The target was an acyl-CoA thioesterase from Nocardioides luti, possibly a single domain of the enzyme. Its binding site combined two helical segments with an adjoining stretch of β-sheet, and the binder was a 126-residue nanobody. All structures and binding effects described here were computed, not measured.

Target sequence: MDAMGHVNNVVYFRYFETVRIECFAALGLGPIGKATDVGPILHSTSCRYRIPLTHPDTVTVGARIGEVGEDRFDMTYRVVSHRHGAVAAEGQALVVTFSYSTGTKAPVPDELRTRLLELSD

Starting nanobody: QVQLQESGGGLVQAGGSLRLSCAASGNISSFNIMGWYRQAPGKERELVASILRRGRTIYADSVKGRFTISRDNAKNTVYLQMNSLKPEDTAVYYCAAIRFYGGGPDVGGGKGYGYWGQGTQVTVSS

Residues are numbered sequentially along each chain, not by an antibody scheme. Initially, the nanobody's CDR1 and CDR2 loops lay against the target's helices, around Ala26 and Glu118, while CDR3 reached across the strands bearing Ala63 and Arg78. Each mutant of the nanobody was compared with the baseline, the best design up to that point.

Gly102→Leu, in CDR3, was flagged for a large loss of predicted affinity. The glycine had only grazed target Arg64 and Arg78, yet the mutant could not be placed reliably on the target. Such light contacts did not explain the loss.

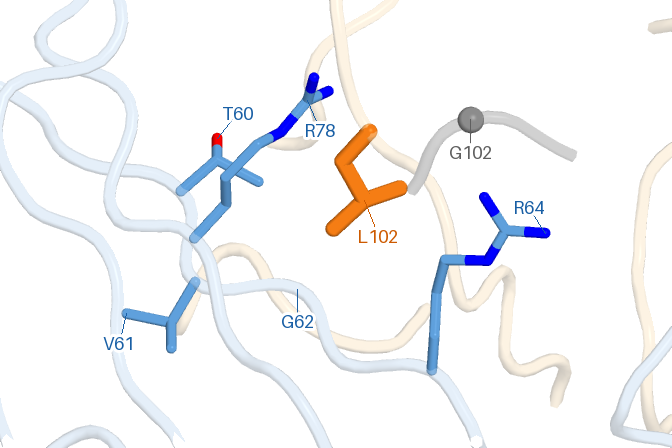
Gly102→Leu overlaid on the baseline pose near target Gly62, Arg64 and Arg78, with the old side chain gray, the new one orange and target residues blue. Each close-up shows one of several predicted models, with close polar atoms joined by dashes; only those that persist from model to model count as bonds in the text.

Under Ser50→Val, in CDR2, the modelled interface became much weaker. The serine had hydrogen-bonded to the backbone of target Ala26, and with valine no convincing complex emerged. Valine is branched and lacks a hydroxyl, so it probably fitted this close polar contact poorly.

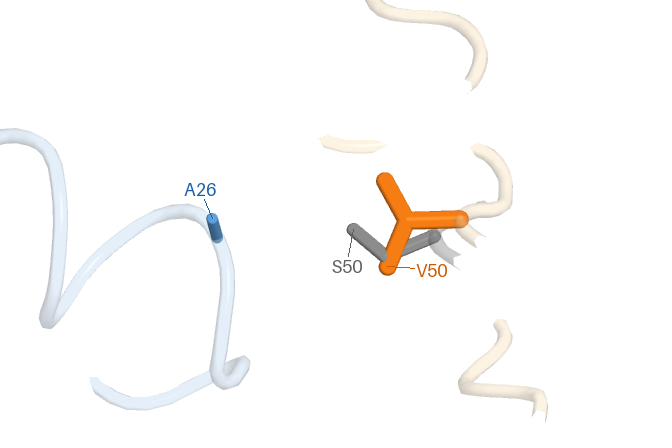
Ser50→Val overlaid on the baseline pose beside target Ala26.

According to the model, Phe100→Tyr probably lowered affinity sharply. This CDR3 phenylalanine had packed among target Cys23, Ala63, Arg64, Ile65 and Leu119, where helices meet sheet. The mutant's pose was uncertain, suggesting that this largely nonpolar pocket had no room or partner for an added hydroxyl.

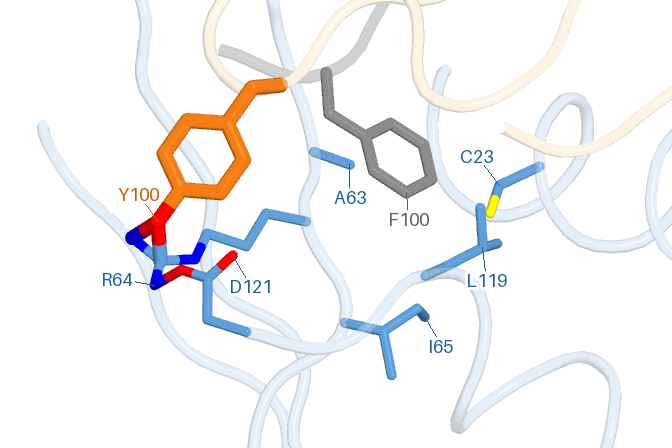
Phe100→Tyr among target Cys23, Ala63, Arg64, Ile65 and Leu119.

Gly102→Arg, Lys111→Pro and Gly114→Thr, all in CDR3, together registered a predicted affinity gain and became the baseline. Positions 111 and 114 had made no steady contact before. Now Pro111 packed against target Thr60 and Val80, and the binder's Thr114 hydrogen-bonded to target Glu22, touching it in place of binder Tyr113. Binder Tyr101 and Gly104 gained hydrogen bonds to target Tyr77 and Arg78, respectively. Arg102 merely brushed the target, but showed that glycine was not indispensable there. The wider interface plausibly helped, although no single mutation could be credited.

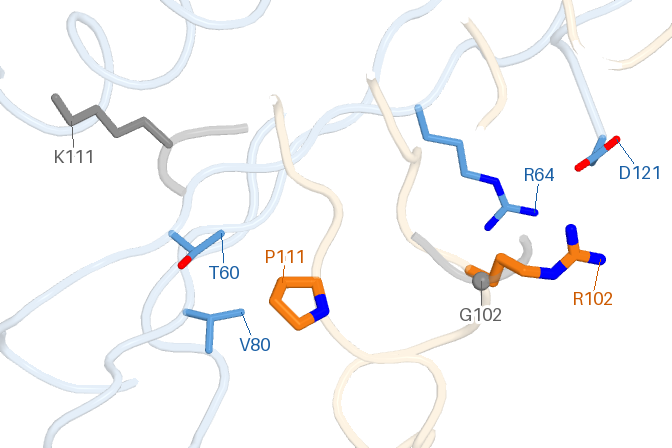
Lys111→Pro and Gly102→Arg near target Thr60, Arg64 and Val80, with the old binder overlaid on the new pose.

With Ser50→Phe and Arg56→Ser, the predicted interface weakened greatly, and no dependable pose was found. These CDR2 mutations removed the hydroxyl that bonded to target Ala26 and the charge that formed a salt bridge with target Glu118. The loss could not be apportioned, though the valine mutant cast suspicion on position 50.

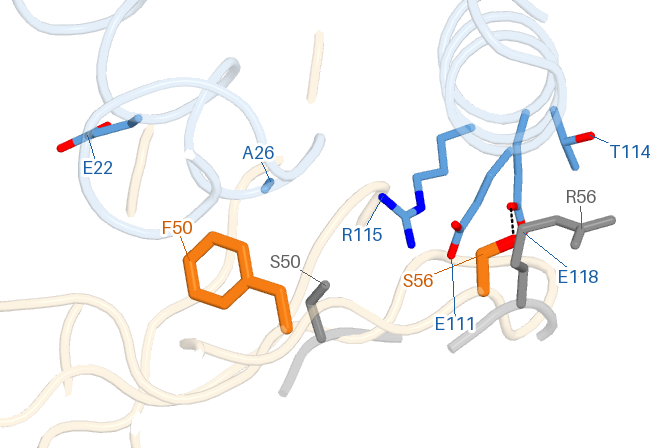
Arg56→Ser and Ser50→Phe with target Ala26, Thr114, Arg115 and Glu118.

In the model, Gly103→Pro probably raised affinity, and it joined the baseline. The glycine's backbone hydrogen bond to target Arg78 gave way to proline packing against target Arg64, while binder Asp106 gained a salt bridge with Arg78. Proline restricts backbone motion, so it may also have steadied this glycine-rich part of CDR3.

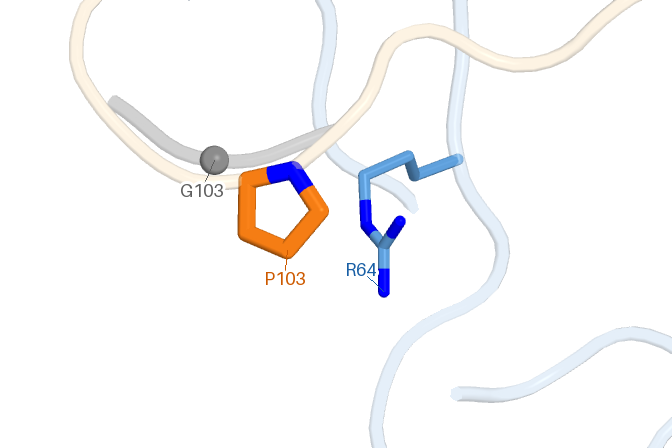
Gly103→Pro beside target Arg64.

Tyr101→Ala was flagged for a steep fall in predicted affinity. This CDR3 tyrosine had covered target residues 62 to 64 and 76 to 78, hydrogen-bonding to Ala63, Arg64 and Thr76. Alanine touched only target Gly62, and the salt bridge from binder Asp106 disappeared. Glycine and alanine leave a sheet surface exposed, and a broad ring seemed necessary to cover this one.

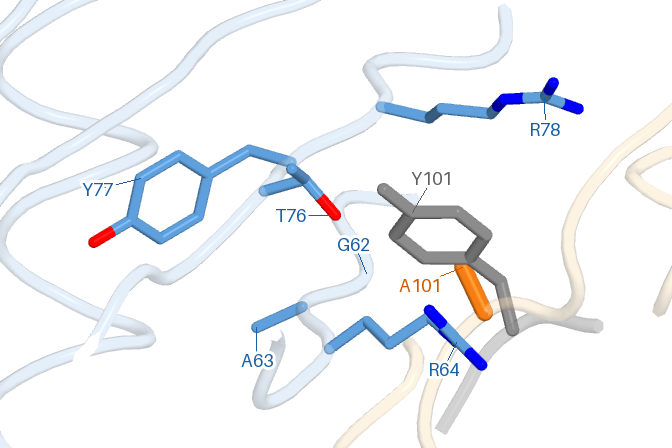
Tyr101→Ala over target Gly62, Ala63, Arg64, Thr76, Tyr77 and Arg78.

Under Arg56→Phe and Phe100→Leu, the computed interface became far weaker. Phe56 packed against target Thr114, Arg115 and Glu118 but could not form the salt bridge. Leu100 kept target Ala63 and Leu119 while losing Arg64 and Ile65, as though it underfilled the pocket. Either change could have been responsible, and new contacts from binder Arg54 to target Glu118 did not compensate.

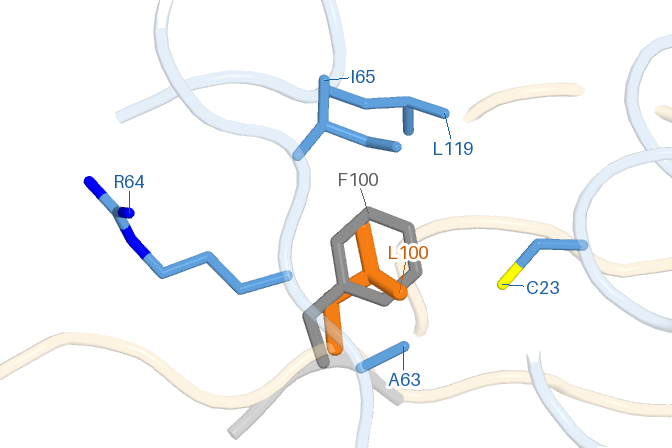
Phe100→Leu among target Cys23, Ala63, Arg64, Ile65 and Leu119.

Ile33→Trp, Ser50→Phe and Leu52→Val were predicted to reduce affinity severely, leaving no credible pose. Ile33, in CDR1, had packed against target Ala26 and Leu119, and Leu52, in CDR2, against target Arg115, Glu118 and Leu119. Two large rings may have crowded Ala26 while the shorter valine withdrew from the other helix, but these effects were not separable.

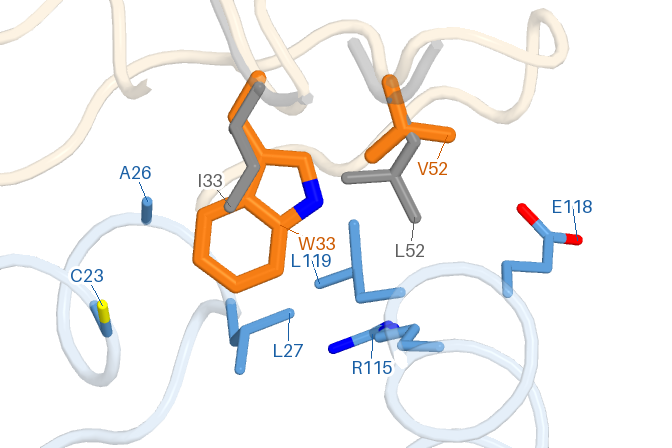
Ile33→Trp and Leu52→Val overlaid on the baseline pose near target Ala26, Arg115, Glu118 and Leu119.

Ser50→Asp with Leu52→Tyr also signalled a large predicted loss, with the complex left unresolved. Aspartate is polar, but it normally cannot donate a hydrogen bond to a backbone carbonyl, the likely partner on target Ala26. Tyrosine added bulk where leucine had fitted against the helix bearing target Glu118. Either could have disturbed the interface.

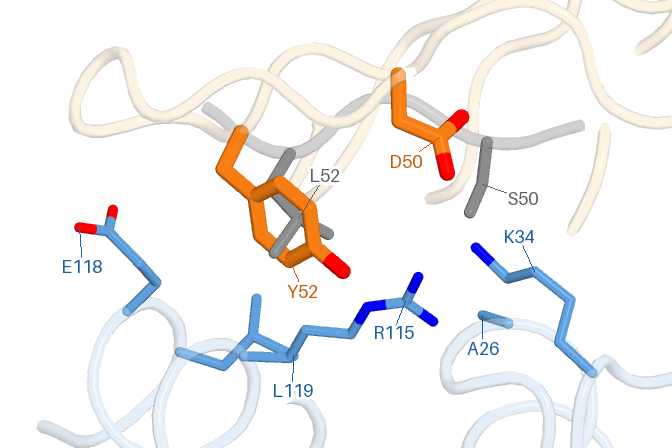
Leu52→Tyr and Ser50→Asp with target Ala26, Arg115, Glu118 and Leu119.

Under Arg56→Thr, Ile98→Asn and Gly108→Met, the modelled interface weakened substantially. Thr56 replaced the salt bridge to target Glu118 with a hydrogen bond. In CDR3, Asn98 kept only a glancing contact with target Ala26, and Met108 grazed target Thr60 instead of Val80. The pose shifted, separating binder Leu47 from target Ala25 and Ala26, and binder Phe100 from target Ile65. That displacement may have mattered more than any one local change.

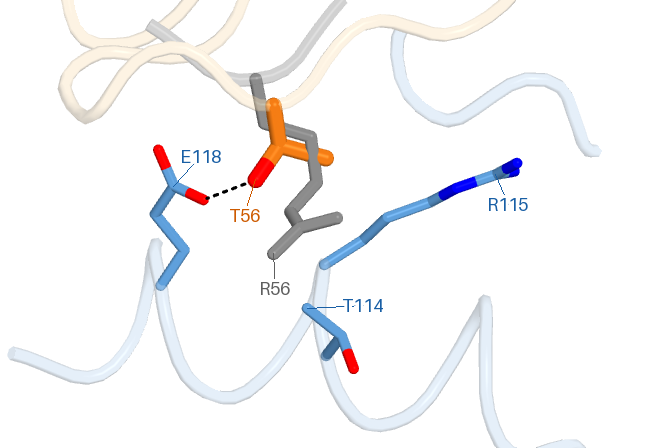
Arg56→Thr beside target Thr114, Arg115 and Glu118.

By the model's account, Ser50→Tyr probably cut affinity drastically, and again no trustworthy pose resulted. Tyrosine retains a hydroxyl but carries it far from the main chain. Together with the valine result, this suggested that bonding to target Ala26 required a donor that was also small.

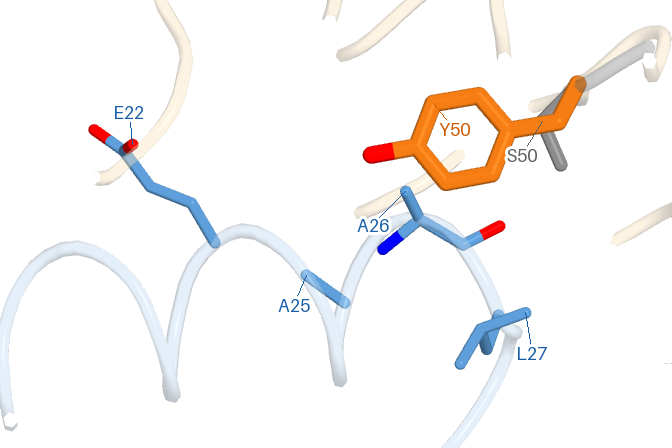
Ser50→Tyr overlaid on the baseline pose near target Glu22, Ala25, Ala26 and Leu27.

Phe100→Leu, Tyr101→Gly and Gly108→Asn were flagged for a major loss of predicted affinity. Leu100 touched only target Leu119, Gly101 kept just a backbone hydrogen bond to target Ala63, and Asn108 made no lasting contact. As with Tyr101→Ala, the lost aromatic packing was the likeliest cause, and backbone pairing apparently could not replace it.

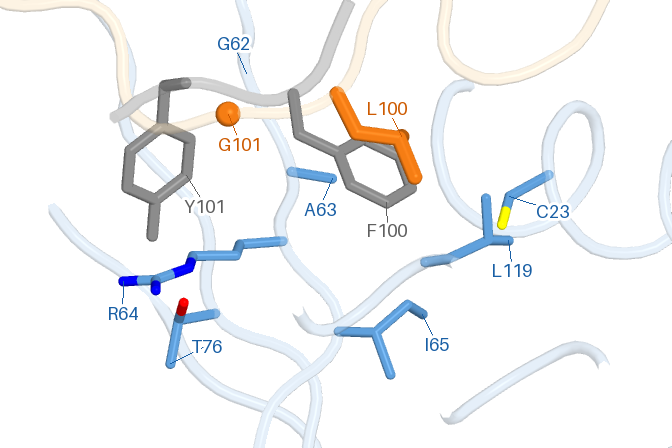
Tyr101→Gly and Phe100→Leu with target Gly62, Ala63, Arg64, Ile65, Thr76 and Leu119.

With Arg56→Thr and Pro105→Glu, the predicted interface became stronger, and this mutant became the baseline. Thr56 hydrogen-bonded to target Glu118, as did the backbones of binder Arg54 and Gly55, so several neutral bonds replaced one salt bridge. In CDR3, Glu105 lightly touched target Arg78, where proline had made no steady contact, although binder Asp106 lost its salt bridge to that arginine. The bonds to Glu118 and a favorable charge near Arg78 may both have contributed. Because Thr56 had also appeared in a much poorer mutant, its effect seemed to depend on the accompanying mutations.

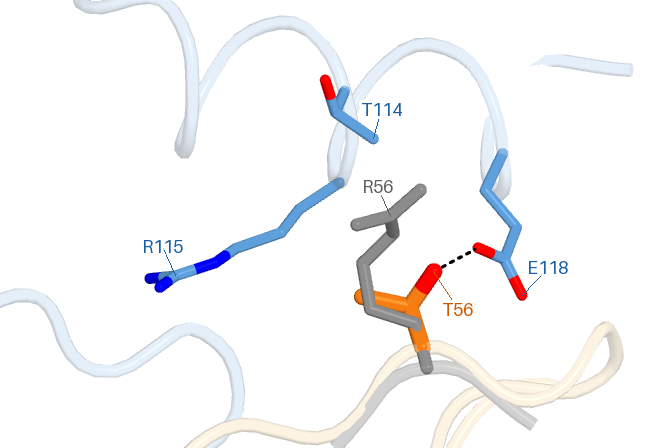
Arg56→Thr with target Thr114, Arg115 and Glu118.

According to the model, Leu52→Met probably lowered affinity, though less severely than the earlier losses. Methionine packed against the same target residues, Arg115, Glu118 and Leu119, but binder Gly55 and Thr56 lost their hydrogen bonds to Glu118. The longer side chain may have displaced CDR2, and new contacts elsewhere, including one from binder Thr57 to target Arg115, did not make up the difference.

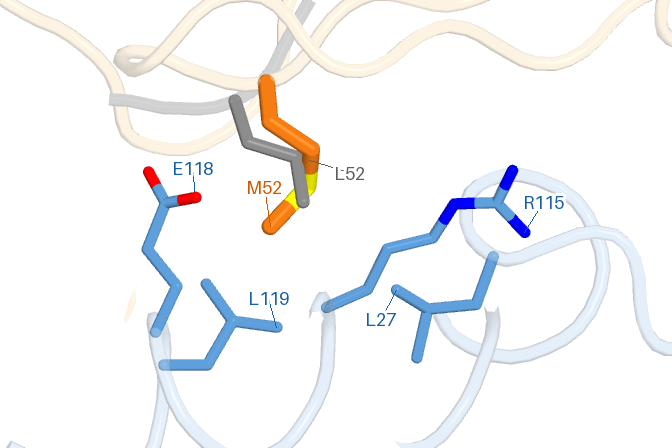
Leu52→Met near target Leu27, Arg115, Glu118 and Leu119.

The best design overall therefore carried Arg56→Thr, Gly102→Arg, Gly103→Pro, Pro105→Glu, Lys111→Pro and Gly114→Thr. Its predicted binding was far better than that of the starting nanobody, and its interface was modelled with confidence.

Final nanobody: QVQLQESGGGLVQAGGSLRLSCAASGNISSFNIMGWYRQAPGKERELVASILRRGTTIYADSVKGRFTISRDNAKNTVYLQMNSLKPEDTAVYYCAAIRFYRPGEDVGGGPGYTYWGQGTQVTVSS

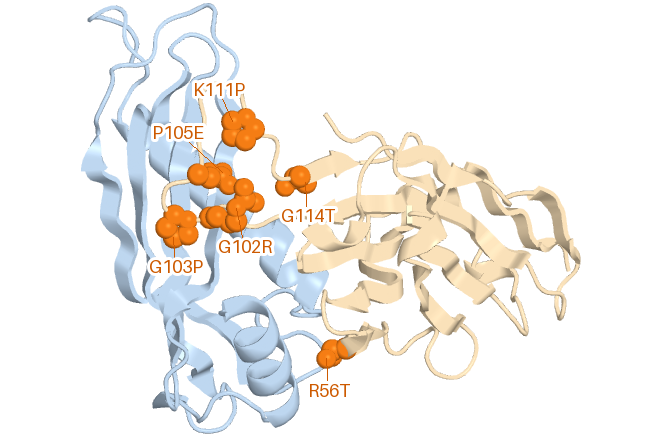
The final complex, with the target pale blue, the binder pale orange and side chains that differ from the start shown as orange spheres.

For this target, the predictions favored an interface carried by three binder residues: Phe100 filling the pocket between helices and sheet, Tyr101 covering and hydrogen-bonding to the strands, and a small hydrogen-bond donor, Ser50, against target Ala26. Around them, they favored medium-sized aliphatic side chains, Ile33 and Leu52, on the helices, and a CDR2 turn offering several hydrogen bonds to target Glu118. Pro103 against target Arg64 helped on its own, whereas Arg102, Pro111 and Thr114, like Thr56 and Glu105, were supported only in combination. The changes to avoid were added bulk or charge at position 50, a hydroxyl or smaller side chain at 100, loss of the ring at 101, leucine at 102 and methionine at 52.